# Mutating a minibinder against a Zymobacter palmae protein

The target is the wall-associated kinase 3-like protein of Zymobacter palmae, or possibly one domain of it. Its binding site is a largely hydrophobic surface of β-strands, bordered by loops rich in acidic residues.

Target sequence: MQDIHRFEATSVSCFSENGVDIIGLSDDDQEPEHFVVLMQMREDGIPGEQSIEMQTEATGRPVTEGFTAVRLARHHMEVALTEKWQELLGYGTIEVTLPERHEHQLLAQYLHLCLDNTAIELTIDN

The binder has 79 residues and meets the site mainly through helices 1 and 3.

Starting binder sequence: PPRSRFRRWYRQLLSAFDRLMDELEKEADEDPFFAELAERYRRAKERVDADPNPFLRALRLRVILRFILRELRRRRRRR

This is the structural model for those sequences.
């Protein structure tokens, strides 16, 4: 068992720039109170666990080794935190309710792009 | 005082951009390649500022900062 941090996203953004793949989920476009950003930075052009970054409103800055798994369902996305960040934050899972209309297939594609060749478990429900 | 961690983070990104651009412009005094880089990233920042979505502006700016830093580190390793 672990506590769950939940919020409703109104913004789901997926884009790439100069080899950096980015997923951003937030509860407000203008001044988000809650957000999750996953970035595959590829510092040396080769992806790895240490190149995948997570940032939330709670981490204060991008961190490596922030999460161990992502599950994508039609209406929510779950991020399972590492034991370190669970102890620091007081919850082990971030569950983001997705807006009714969002680019679901693009989000799934970006999860594959960000997490390919990492140790992070990706599960995409039908 | 503002309570938004996002607003604080975005202001930190803006401050970091200004500092890194100052470093690029100091290098540009001696190397026209850095003058070209400074102009490129200045224009990239203008495109970021044109996005009406502050969350996306922060994400894009974060990427720009990483590339400026990488260019500065790479050039300082060569003699």
């Amino acid at each position: 068992m672990q506590d769950i941090h939940r919020f409703e996203a109104t913004s789901v953004s997926c884009f790439s720039e100069n080899g950096v793949d980015i997923i951003g989920l937030s509860d407000d476009d203008q001044e988000p109170e809650h957000f999750v950003v996953l970035m595959q930075m590829r510092e040396d052009g080769i992806p790895g666990e240490q190149s995948i970054e997570m940032q939330t409103e709670a981490t204060g800055r991008p961190v490596t080794e922030g999460f161990t798994a992502v599950r994508l369902a039609r209406h929510h996305m779950e991020v399972a935190l590492t034991e370190k960040w669970q102890e620091l934050l007081g919850y082990g899972t971030i569950e983001v309710t997705l807006p009714e209309r969002h680019e679901h297939q693009l989000l799934a594609q970006y999860l594959h792009l960000c997490l390919d060749n990492t140790a992070i478990e990706l599960t995409i429900d039908n | 005082p503002p309570r938004s961690r996002f607003r604080r983070w975005y202001r930190q990104l803006l401050s970091a951009f200004d500092r890194l651009m100052d470093e690029l412009e100091k290098e540009a005094d001696e190397d026209p390649f850095f003058a070209e880089l400074a102009e490129r990233y200045r224009r990239a920042k203008e495109r970021v500022d044109a996005d009406p979505n502050p969350f996306l502006r922060a994400l894009r700016l974060r990427v720009i900062l990483r590339f400026i830093l990488r260019e500065l580190r790479r050039r300082r390793r060569r003699r």

Each step mutates the incumbent, the best design so far, and is compared with it. All structures and effects on binding come from computation rather than experiment.

## Step 1: Pro54Ala

Binder Pro54 begins helix 3 and rests against target Gln30. With alanine there, the design is predicted to bind more tightly.

Ala54 keeps that contact and forms a backbone-to-backbone hydrogen bond with target Asp29. The backbone of binder Pro52 also bonds to target Gln30, and binder Phe6 reaches target Phe35. Alanine has the backbone NH that proline lacks, which probably explains the gain. Pro54Ala is carried forward.

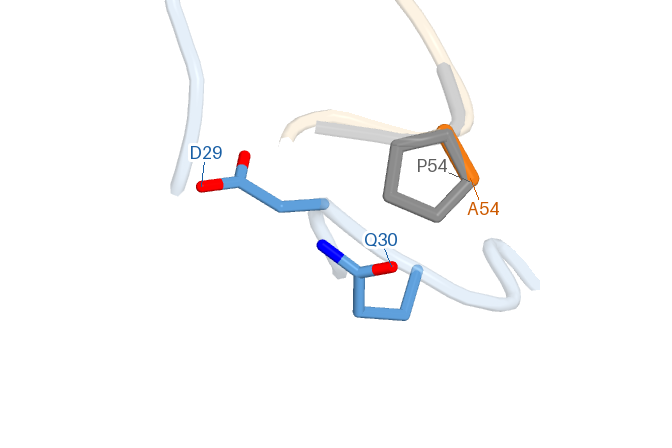
Pro54Ala, with the old side chain in gray, the new one in orange, and target Asp29 and Gln30 in blue. The close-ups each come from a single predicted structure, whose polar contacts are dashed; only those that persist from model to model count as bonds in the text.

## Step 2: Asn53Asp

In the loop before helix 3, binder Asn53 hydrogen-bonds to target Asp29. Changing it to aspartate is expected to reduce affinity.

Asp53 remains against Asp29, but the hydrogen bond gives way to a close approach of negative charges. Repulsion is the likely cost, and the incumbent keeps asparagine.

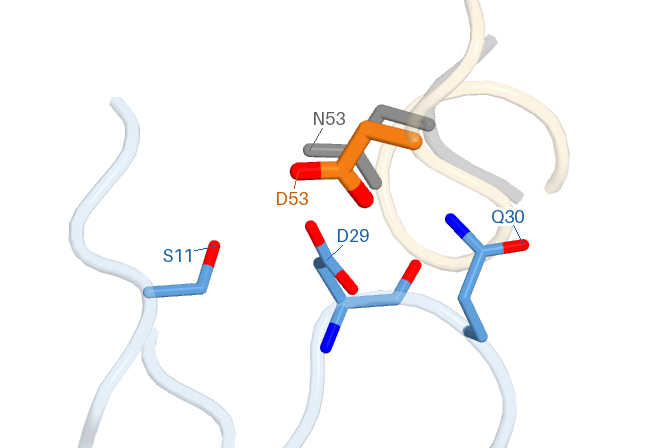
Asn53Asp beside target Ser11, Asp29 and Gln30.

## Step 3: Arg5Glu

This mutation reverses the charge of binder Arg5, a helix 1 residue that hydrogen-bonds to the backbone of target Glu57. Predicted binding is essentially unchanged.

Glu5 touches Glu57 without that bond, while binder Arg8 gains one to the backbone of target Gly60, perhaps compensating. The mutation is not retained.

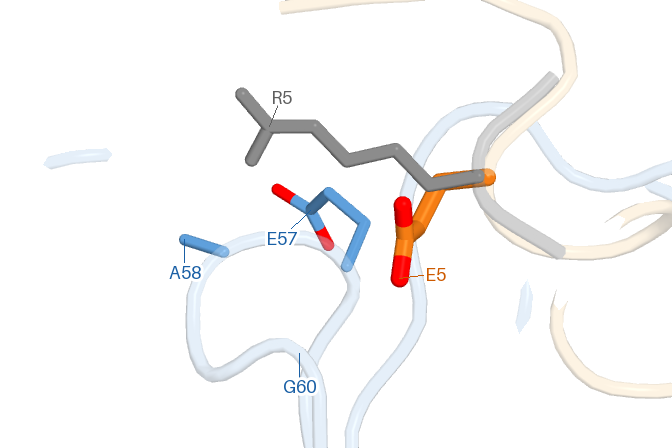
Arg5Glu with target Glu57, Ala58 and Gly60.

## Step 4: Phe6Tyr

Binder Phe6, in helix 1, lies against target Pro32 and Phe35. When tyrosine adds a hydroxyl to the ring, predicted binding is weaker.

Tyr6 keeps only Pro32. Binder Phe55 also loses target Leu25, and binder Leu59 loses target Phe15, suggesting that accommodating the hydroxyl disturbs the neighboring hydrophobic contacts. Phe6 stays.

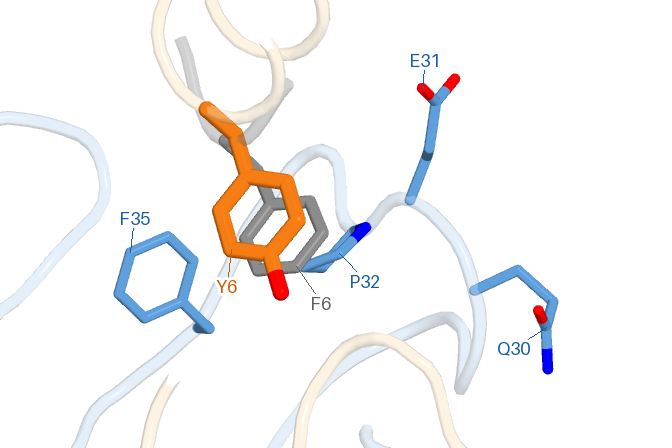
Phe6Tyr near target Gln30, Glu31, Pro32 and Phe35.

## Step 5: Arg74Lys

Binder Arg74, in helix 3, has no persistent contact with the target. The lysine variant is predicted to bind about as well as the incumbent.

Lys74 likewise finds no partner, so a swap that preserves charge plausibly matters little. Elsewhere, binder Arg62 gains a hydrogen bond to target Gln55 and binder Phe6 loses target Phe35. The incumbent stands.

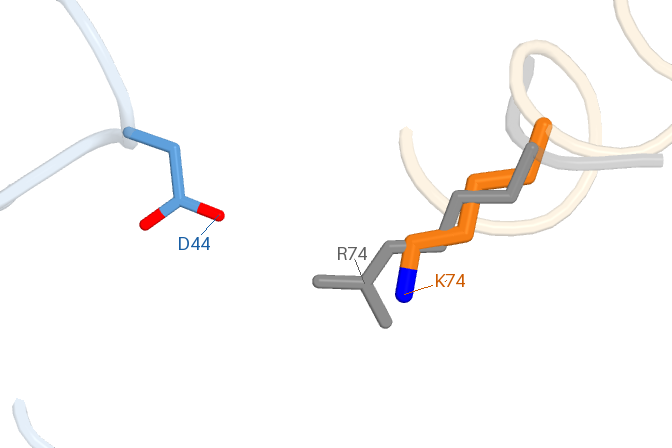
Arg74Lys shown with target Asp44.

## Step 6: Phe55Ile

Early in helix 3, binder Phe55 covers target Gly24, Leu25, Ser26, Phe35 and Val37, and its backbone hydrogen-bonds to that of target Asp29. Isoleucine here is expected to reduce affinity.

Ile55 touches target Ser26, Pro32 and Phe35, losing the other strand contacts and the backbone bond, although binder Asn53 gains a hydrogen bond to target Ser11. A flat ring probably fills the space over the target's glycine better than a shorter, branched chain. Phe55 is kept.

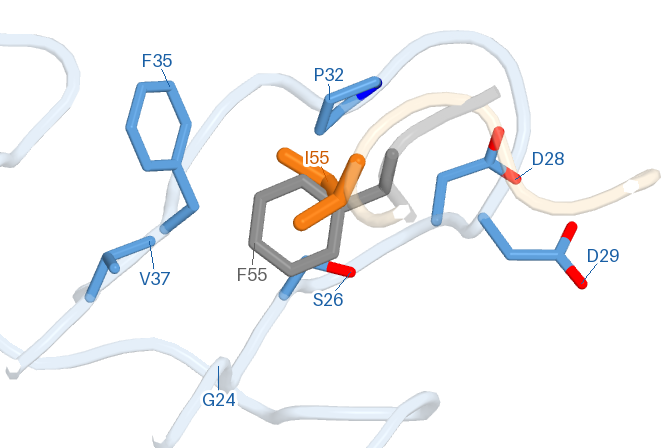
Phe55Ile among target Gly24, Ser26, Asp29, Pro32, Phe35 and Val37.

## Step 7: Leu56Asn

Binder Leu56, in helix 3, only grazes target Ser13 and Phe15. Substituting asparagine leaves predicted affinity about the same.

Asn56 hydrogen-bonds to Ser13 and lies against Phe15, and nearby binder residues add contacts. The new polar bonding may merely repay the cost of displacing water. The incumbent retains leucine.

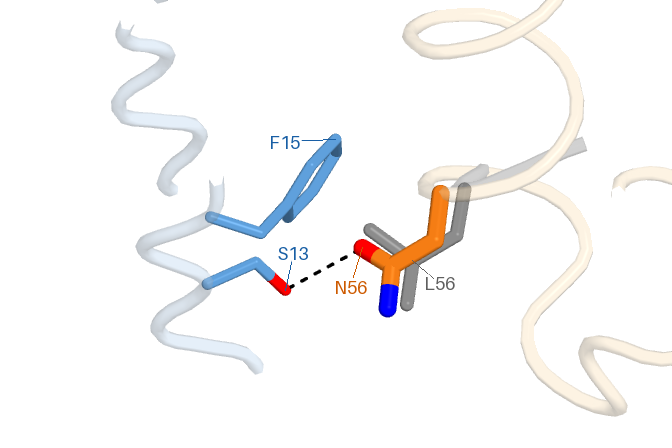
Leu56Asn next to target Ser13 and Phe15.

## Step 8: Leu59Glu and Arg70Leu

Both mutations fall in binder helix 3, where Leu59 contacts target Phe15 and Val37 and Arg70 has no stable target partner. The double mutant is predicted to bind far more weakly.

Glu59 keeps Val37 but loses Phe15, while Leu70 only brushes target Glu43. Burying a carboxylate against hydrophobic strands is the likeliest penalty, though neither mutation is tested alone. Both are discarded.

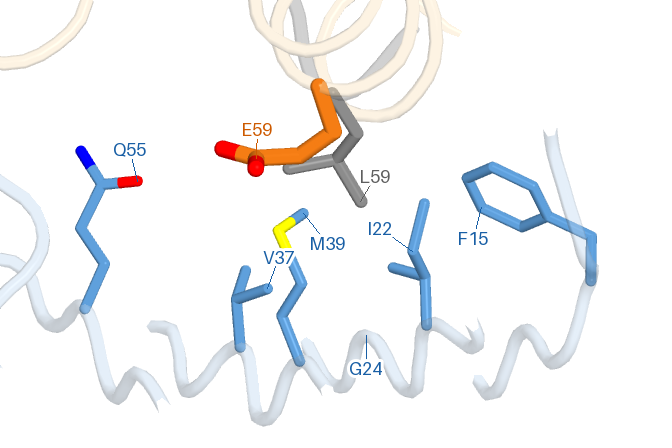
Leu59Glu facing target Phe15, Ile22, Val37 and Met39.

## Step 9: Arg5Lys

Lysine replaces binder Arg5, the helix 1 residue bonded to the backbone of target Glu57. No appreciable change in affinity is expected.

Lys5 makes only glancing contact with Glu57, and binder Phe6 loses target Phe35. Together with Arg5Glu, this suggests that neither the hydrogen bond nor the charge at position 5 contributes much. Arginine remains.

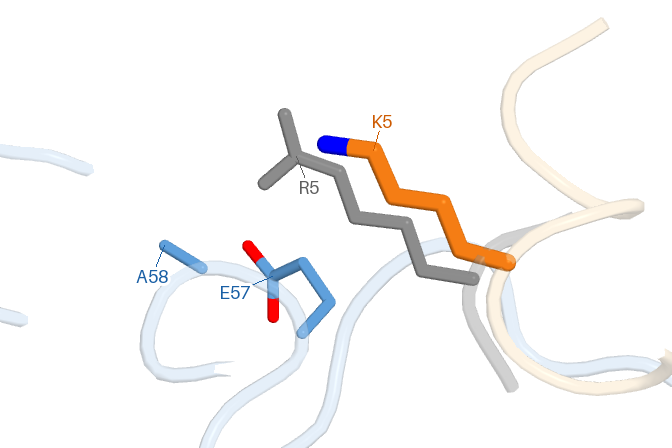
Arg5Lys alongside target Glu57 and Ala58.

## Step 10: Phe6Tyr and Leu59His

In the incumbent, Phe6 of helix 1 touches target Pro32 and Phe35, and Leu59 of helix 3 touches target Phe15 and Val37. With tyrosine and histidine in their places, predicted binding is weaker.

Tyr6 now keeps only Phe35. His59 holds Val37 and hydrogen-bonds to target Gln55 but loses Phe15, and binder Phe55 loses target Gly24 and Leu25. Poorer hydrophobic packing is a plausible cause. Because Phe6Tyr is unfavorable by itself, the histidine's share is unclear. Neither is adopted.

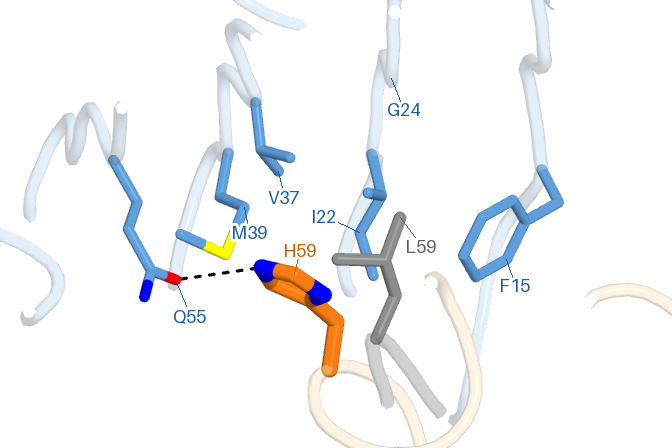
Leu59His with target Phe15, Ile22, Val37 and Gln55.

## Step 11: Phe55Met and Val63Lys

Binder Phe55 occupies the patch around target Gly24, Phe35 and Val37, while binder Val63, further along helix 3, meets target Glu17 and Val20. Changing them to methionine and lysine is expected to reduce affinity sharply.

The binder cannot be placed reliably on the target, so contacts offer no explanation. Losing the ring or introducing a long, charged chain beside Val20 could each be responsible. The incumbent is unchanged.

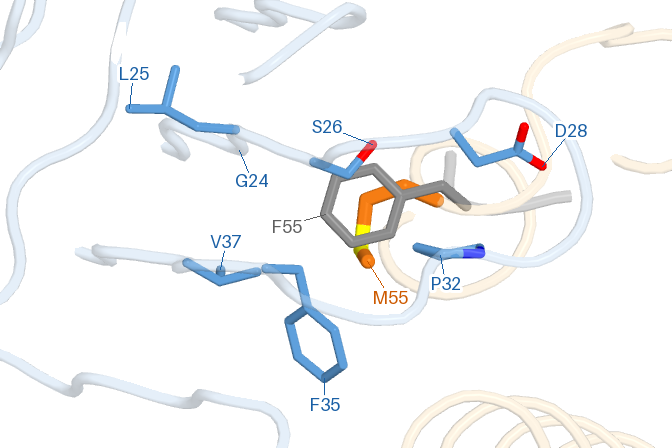
Phe55Met shown with target Gly24, Leu25, Ser26, Phe35 and Val37.

## Step 12: Val63Thr

Binder Val63, against target Glu17 and Val20, becomes the similarly shaped threonine. Predicted binding is stronger.

Thr63 hydrogen-bonds to target Asn18 while touching target Val20 and Ile22. Binder Tyr41 also bonds to Asn18, and binder Arg7 and Trp9 gain contact with target Glu31 and Phe35, respectively. Threonine seems to suit this boundary, offering a methyl to the hydrophobic strand and a hydroxyl to the polar loop. Val63Thr joins the incumbent.

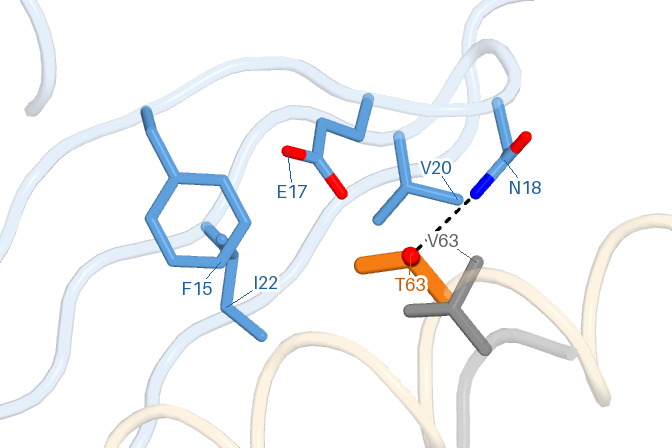
Val63Thr among target Phe15, Glu17, Asn18, Val20 and Ile22.

## Step 13: Phe67Arg and Arg70Tyr

In helix 3, binder Phe67 touches target Asn18, and binder Arg70 now contacts target Met41 and hydrogen-bonds to the backbone of target Arg42. Together, arginine at 67 and tyrosine at 70 are expected to enhance affinity.

Arg67 spans Asn18 and Met41, and Tyr70 lies on target Met41 and Ile46. Binder Arg66 and Arg74 gain target Met39 and Ile46, respectively, though binder Tyr41 loses its bond to Asn18. The exchange may match a polar chain to the polar loop and a ring to a hydrophobic patch, but the individual effects cannot be separated. Both mutations are carried forward.

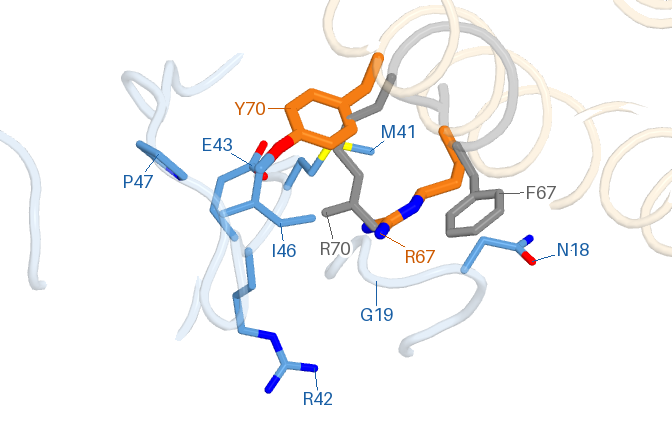
Phe67Arg and Arg70Tyr near target Asn18, Met41, Arg42 and Ile46.

## Step 14: Ala44Gln

Binder Ala44 sits in helix 2 without lasting contact to the target. With glutamine, predicted affinity is comparable to the incumbent's.

Gln44 hydrogen-bonds to target Asn18, but binder Tyr70 and Arg74 both lose target Ile46, which may cancel any benefit. Alanine stays.

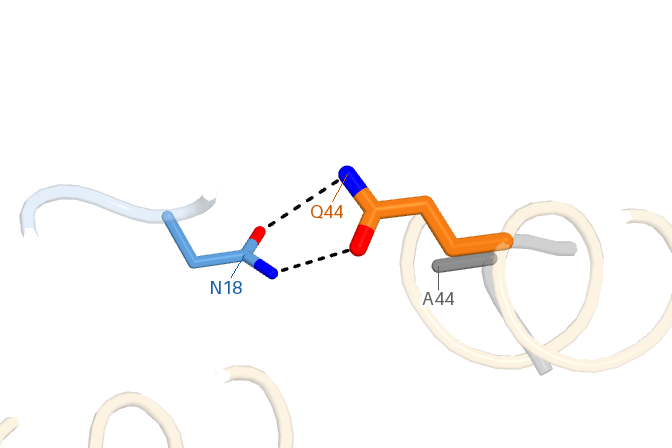
Ala44Gln beside target Asn18.

## Step 15: Tyr41His and Arg67Trp

Binder Tyr41, in helix 2, lightly touches target Asn18, and binder Arg67, in helix 3, contacts target Asn18 and Met41. The variant carrying histidine and tryptophan is predicted to bind more weakly.

His41 has no consistent target partner, and Trp67 keeps Asn18 while trading Met41 for target Gly45 and Ile46. Despite some gains elsewhere, binder Trp9 loses its hydrogen bond to target Gln55, and binder Leu59 and Arg66 lose target Ile22 and Met39, respectively. The bulky indole may shift the binder, although His41 could contribute too. Both are dropped.

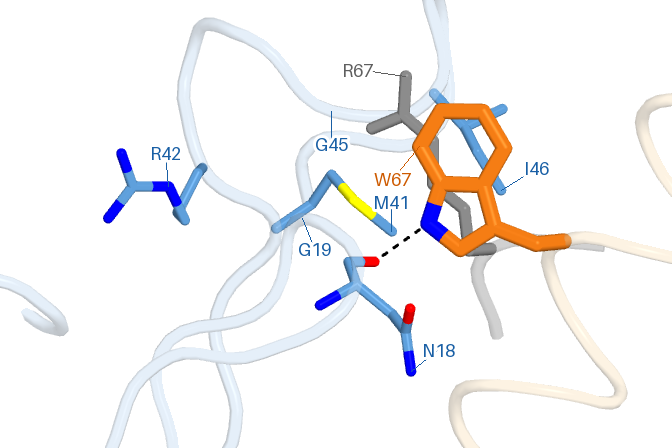
Arg67Trp with target Asn18, Met41, Gly45 and Ile46.

## Step 16: Arg66Ala

Binder Arg66, in helix 3, lies across target Val20, Met39 and Met41 and forms a salt bridge with target Glu53. Truncating it to alanine has little effect on predicted binding.

Ala66 only skims the hydrophobic residues, and the salt bridge is gone. The contacts do not explain this tolerance, though binder Arg62 also pairs with Glu53 and may suffice. The incumbent keeps Arg66.

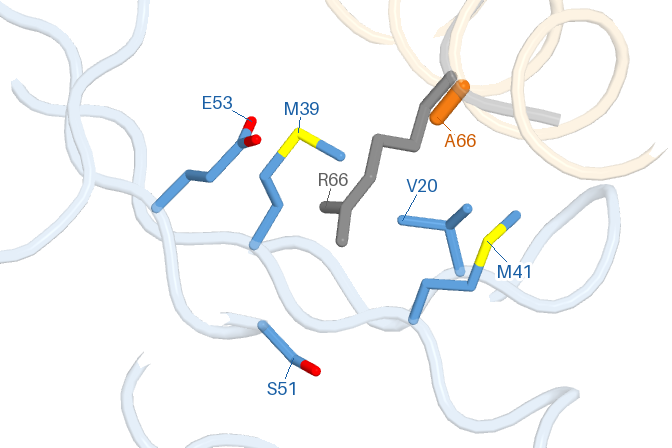
Arg66Ala opposite target Val20, Met39, Met41 and Glu53.

## Step 17: Arg60His

Binder Arg60, in helix 3, touches target Phe15 and forms a salt bridge with target Glu17. Histidine is expected to leave affinity much as it is.

His60 contacts both residues and hydrogen-bonds to Glu17. Binder Thr63 also bonds to Glu17, and binder Tyr41 and Arg67 bond to target Asn18, possibly offsetting the lost salt bridge. The mutation is not adopted.

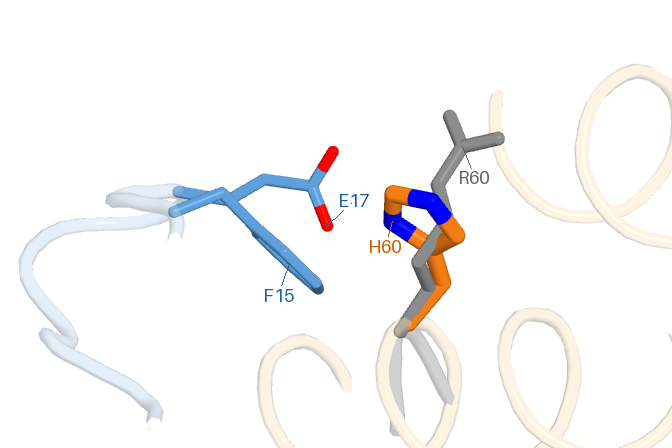
Arg60His next to target Phe15 and Glu17.

## The resulting design

The best design combines Pro54Ala, Val63Thr, Phe67Arg and Arg70Tyr, and is predicted to bind far more tightly than the starting binder.

Final binder sequence: PPRSRFRRWYRQLLSAFDRLMDELEKEADEDPFFAELAERYRRAKERVDADPNAFLRALRLRTILRRILYELRRRRRRR

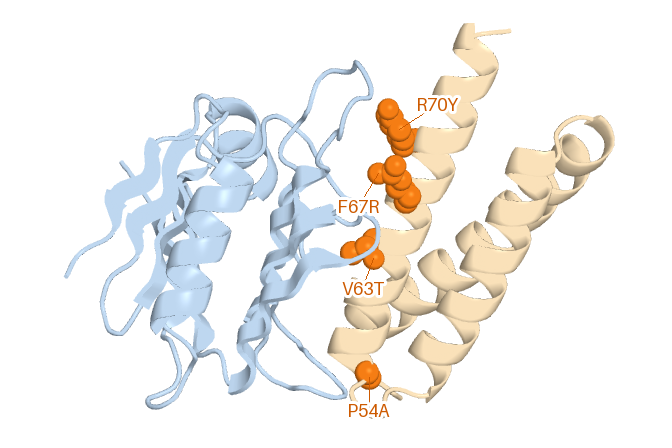
The whole final complex, with the target in pale blue, the binder in pale orange, and side chains that differ from the start as orange spheres.

## What this target wants from a binder

The predictions favor a hydrophobic center, with binder Phe55 over target Gly24 and Val37, binder Phe6 against target Pro32 and Phe35, and probably binder Leu59 against target Phe15, Ile22 and Val37. They disfavor isoleucine at 55 and tyrosine at 6. Polar or charged residues at 59 also appear unfavorable, though they occur only in double mutants.

Around this center, predicted binding benefits from a free backbone NH at binder position 54 and a neutral amide rather than an acid at 53, both facing target Asp29. It also benefits from threonine at 63, where the target's strands meet its Asn18 loop, and from binder Arg67 paired with Tyr70 near target Met41 and Ile46. Tryptophan at 67 combined with histidine at 41 is disfavored.

Binder positions 5, 44, 56, 60, 66 and 74 tolerate the substitutions tried, so a hydrogen bond or salt bridge gained or lost does not by itself imply a change in predicted affinity.